# A nanobody against a RepB C-terminal domain-containing protein

The starting design is a nanobody set against a helical surface and adjoining loop of its target, a Lactococcus lactis RepB C-terminal domain-containing protein from Aerococcus urinaeequi. Every structure and binding outcome here comes from computer modelling, not measurement.

Target sequence: MIVDLKLCNRTENKYDEQPQEYAPKYENKFTEWLIDYGVVSAHDHELIEQFKLEVYPLYQQLADRATLDTVEKHISYVAKQHYKHPVGYFKKAAKDYLKRFI

Starting nanobody: EVQLQASGGGLVQPGGSLRLSCAASGIIFSDYITSWYRQAPGKQREVVATIFTNGETLYQDSVEGRFTISRDMAKNTVYLQMNSLKPEDTAVYFCNAFRFGEELEEYWGQGTQVTVSS

This is the structural model for those sequences.
């Protein structure tokens, strides 16, 4: 028998609440814009996950301190530069922009 | 009244080095994200190096390890040190300064020609 209290506790909805608490408020919008402006392919799930981990928290802060439209405008301009590995550039650009709102 | 003046281009043999300079008036570079771009004949302009306001840098894969972007705050000048030059580095090089705020601020310098003769 392999069933133990730990497996039962996993089904107490603890994991469901934690994933919802950590998800960015506008995650689907950020992904949609990155696709629409040609930064990521809709099928490049690994790159999208890298953006979710590294960049979306900064975009959420931008949306909170300014507006959601400000995030889209930022993405549209930053997308004009085509670094082969874009996550680093987008992260640094978002950090740079956030300083303007302190 | 904002002017970016790029200079330092020239003719160099493969393996050689050049240093490009971009001097600004009307803005202070430390407030702007600054980049070097290049455009070869028949190709689209591409970014090669960026320095952010906090001094962090980023390079295009084709130039990483060979090019270094830097700035001199006292001279309000951004540099591109280009080492181990290759014929494929032949292009007109442009400097760019960008700051996003209530409205977009973007300025371009005039180009300086770099030619690497094989």

Numbering is sequential along each chain, with no antibody scheme. The nanobody's CDR3 loop lies against target His74, Tyr77, Tyr97 and Arg100, while CDR1 reaches Asp96 and Arg100. CDR2 covers the target helix bearing Tyr89, Lys92 and Asp96, and joins the framework in holding the target loop from Gln81 to His85. All substitutions are in the nanobody.

## CDR3 around target Tyr77 and Tyr97

Q: Leu104 rests against target Tyr77. What does Leu104 to Asp do?

A: The prediction is about level, so the starting design stays. Asp104 makes no consistent contact with the target, suggesting that the leucine's contact is worth little in this setting.

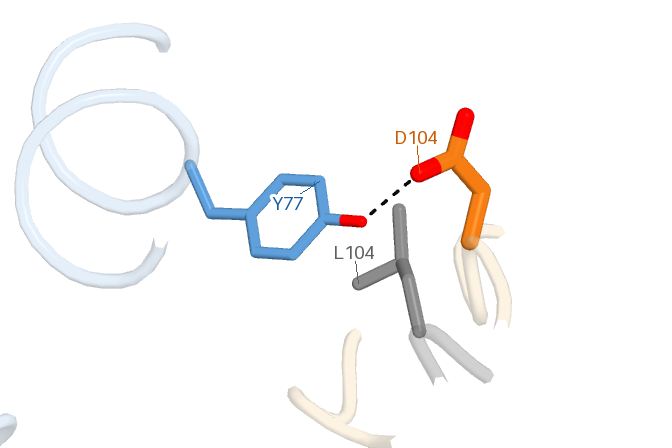
Leu104 to Asp beside target Tyr77, with the old side chain gray, the new one orange and the target's residues blue. The close-ups each come from a single predicted structure, whose polar contacts are dashed; the text counts only contacts that most of the models share.

Q: Phe98 also leans on target Tyr77. How does Phe98 to Leu fare?

A: It comes out ahead in the prediction and becomes the best design so far. Leu98 only grazes target Tyr89, while nanobody Glu106 lets go of target Tyr77 and nanobody Tyr37 stops pressing on target Gln81. Those losses do not explain a gain, though a smaller hydrophobic side chain may fit more easily.

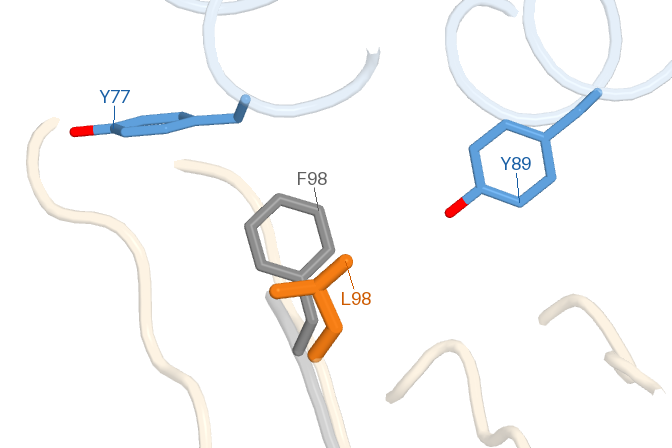
Phe98 to Leu, with target Tyr77 and Tyr89.

Q: Gly101 forms a backbone hydrogen bond to target Tyr97. What follows from Gly101 to Glu?

A: The mutant underperforms in silico. Glu101 keeps that bond and adds a salt bridge to target Arg100. The loop may need glycine's flexibility or small size more than an extra charge pair.

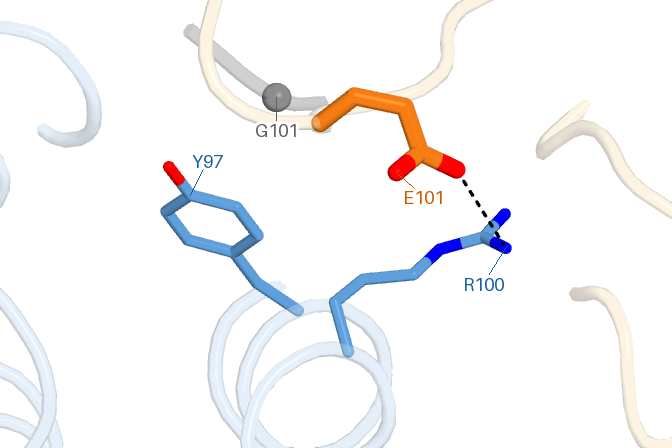
Gly101 to Glu, with target Tyr97 and Arg100.

## CDR1 and CDR2 near target Asp96

Q: Ile33 in CDR1 sits against target Asp96. What is expected of Ile33 to Pro?

A: It is expected to hurt. Pro33 hardly reaches Asp96, and nanobody Leu58 loses its backbone hydrogen bond to target Tyr83. Nanobody Phe52 and Val47 pick up contacts with target Asp96 and Gln81, respectively, but these apparently cannot make up for the poorer fit.

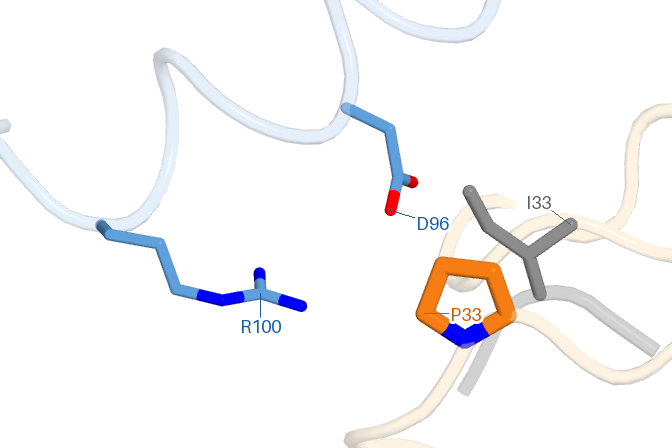
Ile33 to Pro, with target Asp96 and Arg100.

Q: Phe52 in CDR2 lies across target Tyr89, Lys92 and Ala93. What happens with Phe52 to Pro?

A: The mutant comes out far behind in the prediction, and no reliable binding arrangement emerges. Proline probably both removes a broad nonpolar surface from the target helix and strains the CDR2 backbone.

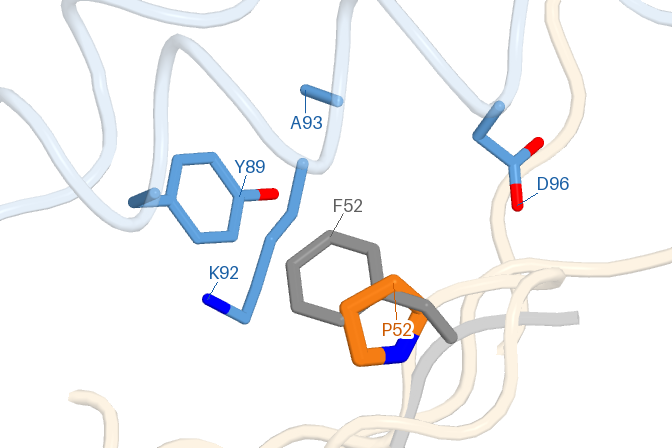
Phe52 to Pro, laid onto the earlier design's pose, with target Tyr89, Lys92, Ala93 and Asp96.

Q: Ile33 to Val shortens the side chain touching target Asp96 by one carbon. How does it compare?

A: It underperforms badly in silico. Val33 only brushes Asp96, although nanobody Phe52 now meets that residue and nanobody Tyr37 presses on target Gln81 again. Isoleucine's exact reach and shape seem to matter, even beside a charged partner.

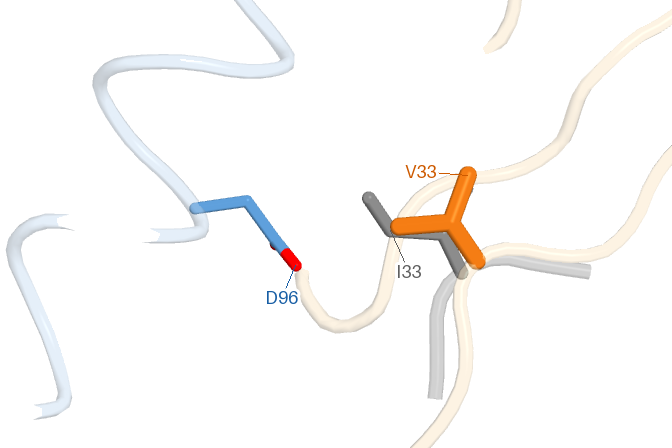
Ile33 to Val, with target Asp96.

## The target's aromatic side chains

Q: In the best design so far, CDR3's Phe100 nestles among target His74, Tyr77, Val78 and Tyr97, and its backbone hydrogen-bonds to target Arg100. What does Phe100 to Glu do?

A: It is expected to hurt greatly, and the nanobody sits differently. Glu100 hydrogen-bonds to His74 and still touches both tyrosines, but loses Val78 and Arg100. A carboxylate is costly to strip of water, so it likely suits this largely nonpolar site poorly.

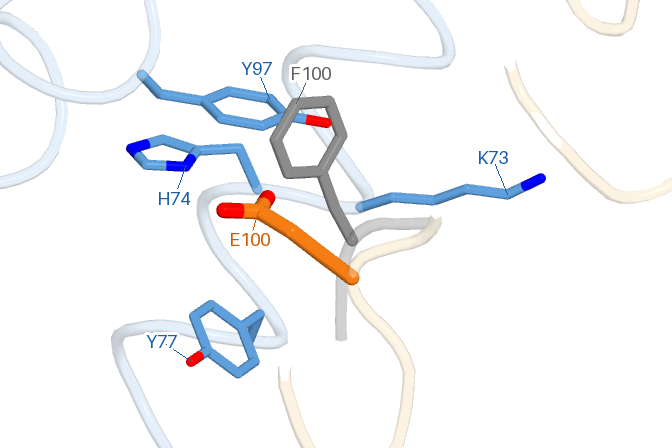
Phe100 to Glu, with the old binder laid onto the new pose and target Lys73, His74, Tyr77 and Tyr97 drawn.

Q: Leu58 in CDR2 lies against target Tyr83 and Tyr89, with a backbone hydrogen bond to Tyr83. How does Leu58 to Gly fare?

A: It falls behind in the prediction. The pose shifts and Gly58 has no lasting target contact. The leucine side chain probably fills space beside the rings and helps hold the backbone in bonding position.

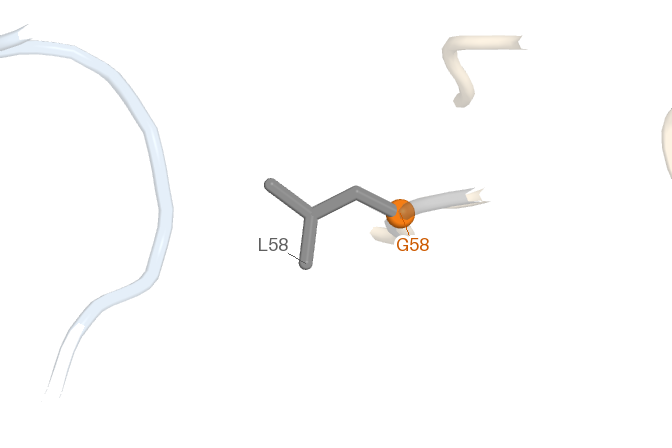
Leu58 to Gly, with the old binder laid onto the new pose and no target residue near enough to draw.

## Around CDR1 and CDR3

Q: Ile28 in CDR1 has no regular contact with the target. What comes of Ile28 to Thr?

A: The mutant outperforms in silico and becomes the best design so far. Thr28 makes no regular contact either, and nanobody Glu56, Gln60 and Asp61 loosen their hold on target Lys92, His82 and Lys84, respectively. The contacts leave the gain unexplained.

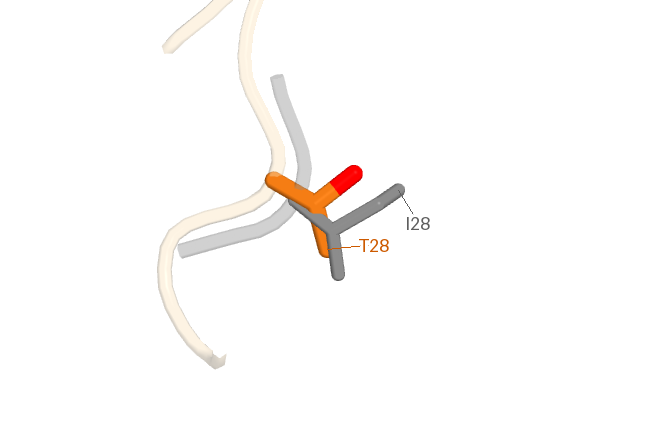
Ile28 to Thr, with no target residue near enough to draw.

Q: With Leu98 and Thr28 in place, Leu104 still rests on target Tyr77. What does Leu104 to Asp do now?

A: This time it comes out behind in the prediction. Asp104 touches Tyr77, but nanobody Phe100 leaves that ring and nanobody Thr50 stops pressing on target Tyr83. Nanobody Gln60, Asp61 and Gly101 regain contacts with target His82, Lys84 and Tyr97. A charge may be less welcome when held against the ring than when it stays clear, as it did earlier.

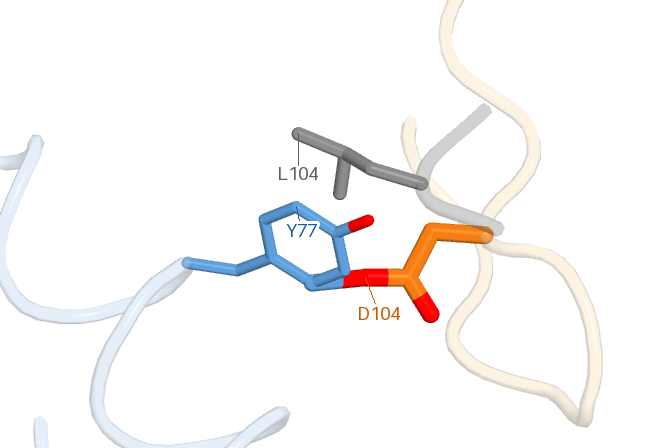
Leu104 to Asp, with target Tyr77.

Q: Glu102 in CDR3 makes backbone hydrogen bonds to target Lys73 and Tyr77. What is the effect of Glu102 to Asp?

A: The prediction is essentially unchanged, and Glu102 stays. Asp102 merely skims target Tyr77 and Tyr97, while nanobody Gln60 regains its hydrogen bond to the backbone of target His82. The lost bonds are either minor or offset.

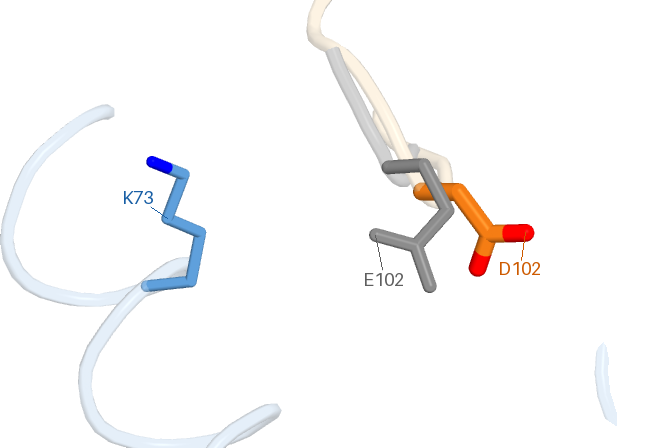
Glu102 to Asp, with target Lys73.

Q: Ile33 still contacts target Asp96. How does Ile33 to Pro fare in the design carrying Thr28?

A: It underperforms by a wide margin in silico. Pro33 again scarcely meets Asp96. Nanobody Thr50 and Leu58 each lose some hold on target Tyr83, and nanobody Phe100 leaves target Ala93. A poor fit here seems to unsettle much of the interface.

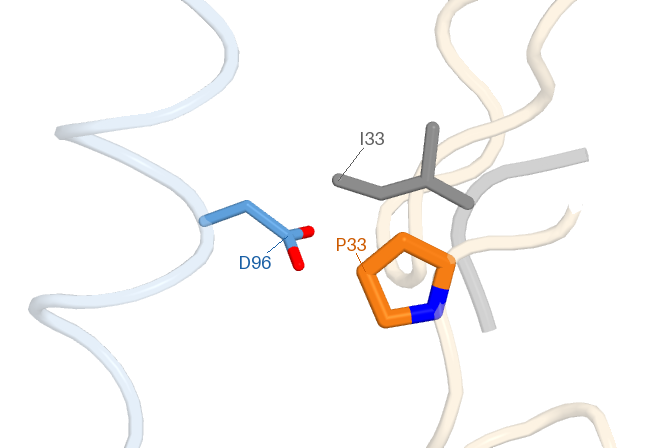
Ile33 to Pro, with target Asp96.

Q: Gly101 now only lightly touches target Tyr77, Tyr97 and Arg100. What about Gly101 to Met?

A: It is expected to hurt. Met101 lies against Arg100 and hydrogen-bonds to Tyr97 through its backbone, but contacts lost include nanobody Phe100 with target Ala93 and nanobody Glu102 with target Lys73. Since both charged and nonpolar replacements fall behind, the loop probably favors glycine's compactness or flexibility.

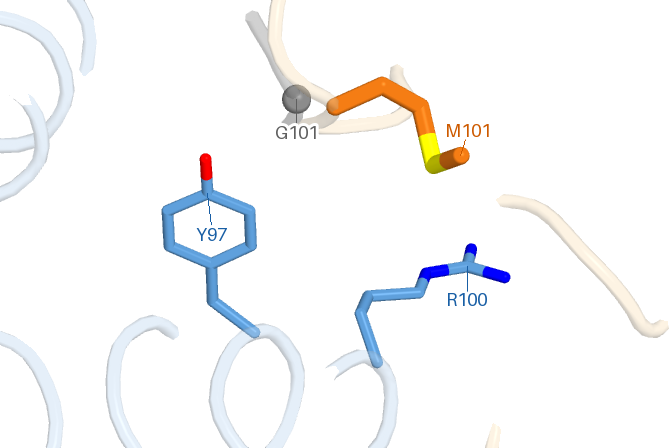
Gly101 to Met, with the old binder laid onto the new pose and target Tyr97 and Arg100 drawn.

## Between target Tyr77 and Lys99

Q: Thr50 in CDR2 touches target Tyr83 and hydrogen-bonds to it through both backbone and side chain. What does Thr50 to Lys do?

A: It lands far behind in the prediction, with no dependable placement on the target. A long, charged side chain likely cannot fit where the small threonine meets the ring.

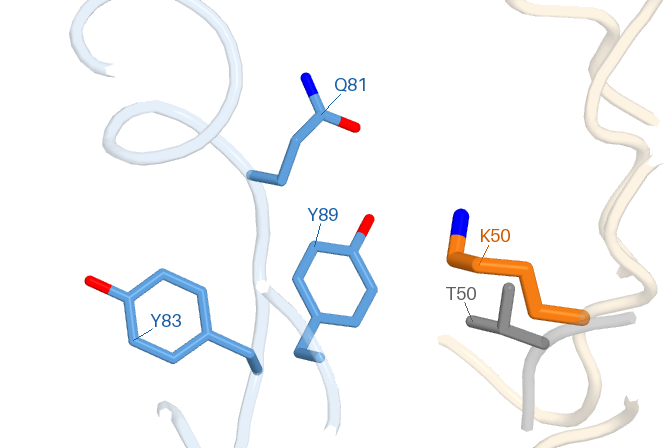
Thr50 to Lys, with target Gln81, Tyr83 and Tyr89.

Q: Leu98 makes only glancing contact with target Gln81 and Tyr89. What follows from Leu98 to Ala?

A: It is expected to hurt substantially. Ala98 just grazes target Tyr77. Despite gains elsewhere, nanobody Glu56 loses a salt bridge to target Lys95, Leu58 its bond to target Tyr83, and Phe100 its contact with target Val78. Taken with the phenylalanine result, this suggests that a mid-sized side chain best supports the surrounding interface.

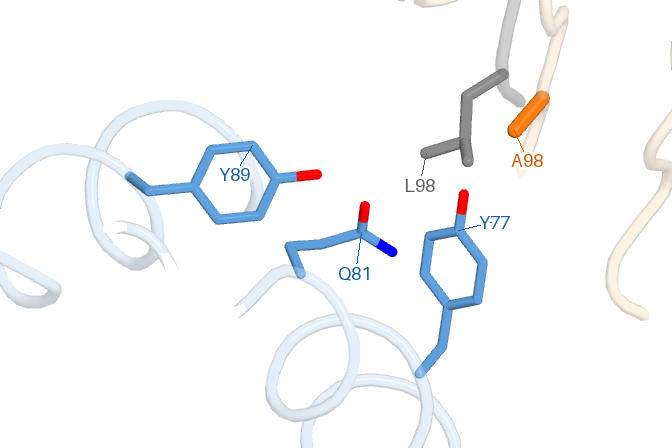
Leu98 to Ala, with target Tyr77, Gln81 and Tyr89.

Q: Ile33 to Phe puts a ring where isoleucine meets target Asp96. How does it compare?

A: The mutant underperforms heavily in silico. Phe33 keeps the Asp96 contact, but nanobody Thr50 and Gln60 stop pressing on target Tyr83, and Gln60 loses its bond to the backbone of target Lys84. With smaller and larger residues both behind, the position appears to need isoleucine's particular shape.

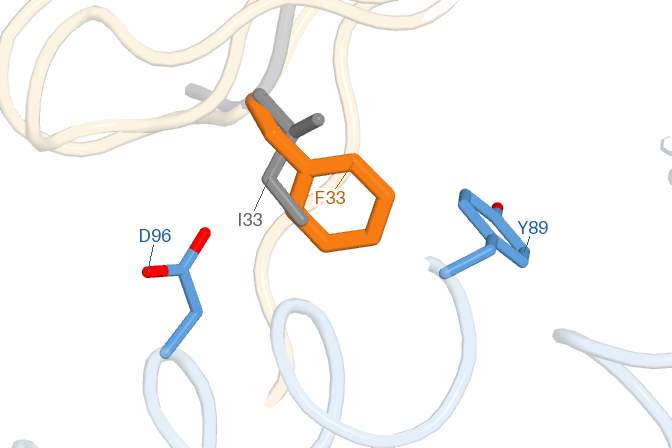
Ile33 to Phe, with target Tyr89 and Asp96.

Q: Leu104 lies against target Tyr77. What is expected of Leu104 to Asn?

A: It is expected to help, and the mutant becomes the best design so far. Asn104 stays on Tyr77. Nanobody Glu56, Gln60 and Asp61 recover contacts with target Lys92, His82 and Lys84, while Thr50 and Glu102 give up some hold on target Tyr83 and Lys73. Aspartate also restored the Gln60 and Asp61 contacts, so the difference may be that a neutral amide suits the ring better than a charge.

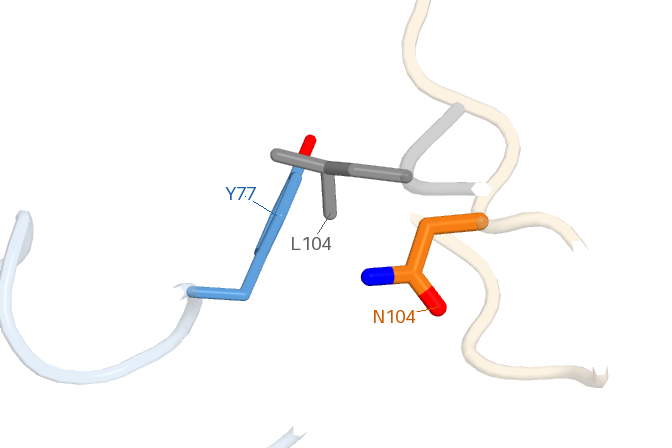
Leu104 to Asn, with target Tyr77.

Q: Asn54 in CDR2 lightly brushes target Lys95 and Lys99. How does Asn54 to Leu fare?

A: It comes out behind in the prediction. Leu54 settles against Lys99, and nanobody Phe52 gains contact with target Asp96. Added contact does not explain the drop; a polar residue may simply suit this lysine-lined edge better.

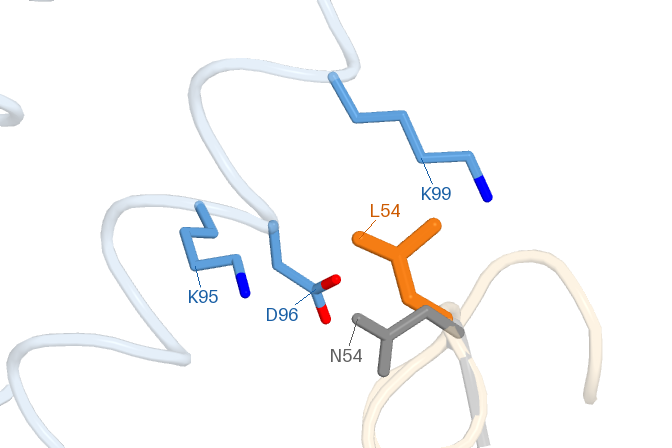
Asn54 to Leu, with target Lys95, Asp96 and Lys99.

## The whole interface

The best design overall carries Ile28 to Thr, Phe98 to Leu and Leu104 to Asn. It comes out far ahead of the start in the prediction, with a confidently modelled interface.

Final nanobody: EVQLQASGGGLVQPGGSLRLSCAASGITFSDYITSWYRQAPGKQREVVATIFTNGETLYQDSVEGRFTISRDMAKNTVYLQMNSLKPEDTAVYFCNALRFGEENEEYWGQGTQVTVSS

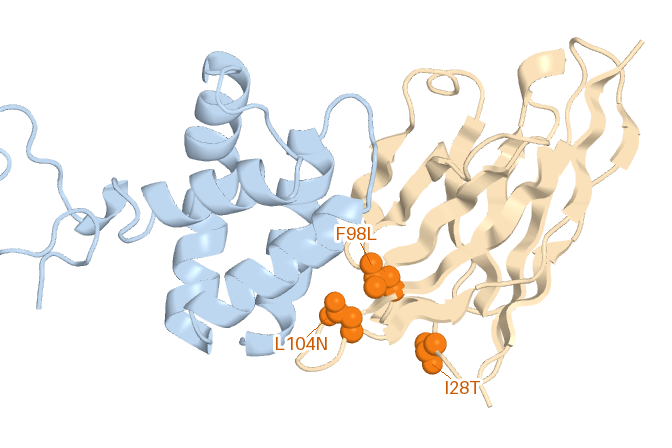
The whole final complex, with the target pale blue, the binder pale orange and the side chains that differ from the start as orange spheres.

The predictions favor nonpolar nanobody side chains against the target's rings: Phe100 among His74, Val78 and Tyr97, Phe52 over Tyr89, Lys92 and Ala93, and Leu58 beside Tyr83 and Tyr89. They also favor a close fit, with small, hydrogen-bonding Thr50 at target Tyr83, Ile33 at target Asp96, and mid-sized Leu98 and neutral, polar Asn104 near target Tyr77. Glycine is preferred at nanobody position 101, asparagine at 54 and threonine at 28.

Polar contacts complete the modelled interface, though no mutant tests them directly: nanobody Thr53 with target Asp96 and Lys99, Glu56 with target Lys92 and Lys95, and Gln60 and Asp61 with the target loop from His82 to His85.

The predictions argue against charge at nanobody positions 50, 100 and 104, proline at 33 or 52, resizing Ile33, and cutting Leu58 or Leu98 down to a tiny residue. On this target, they favor preserving the fit over adding an isolated salt bridge or hydrophobic contact.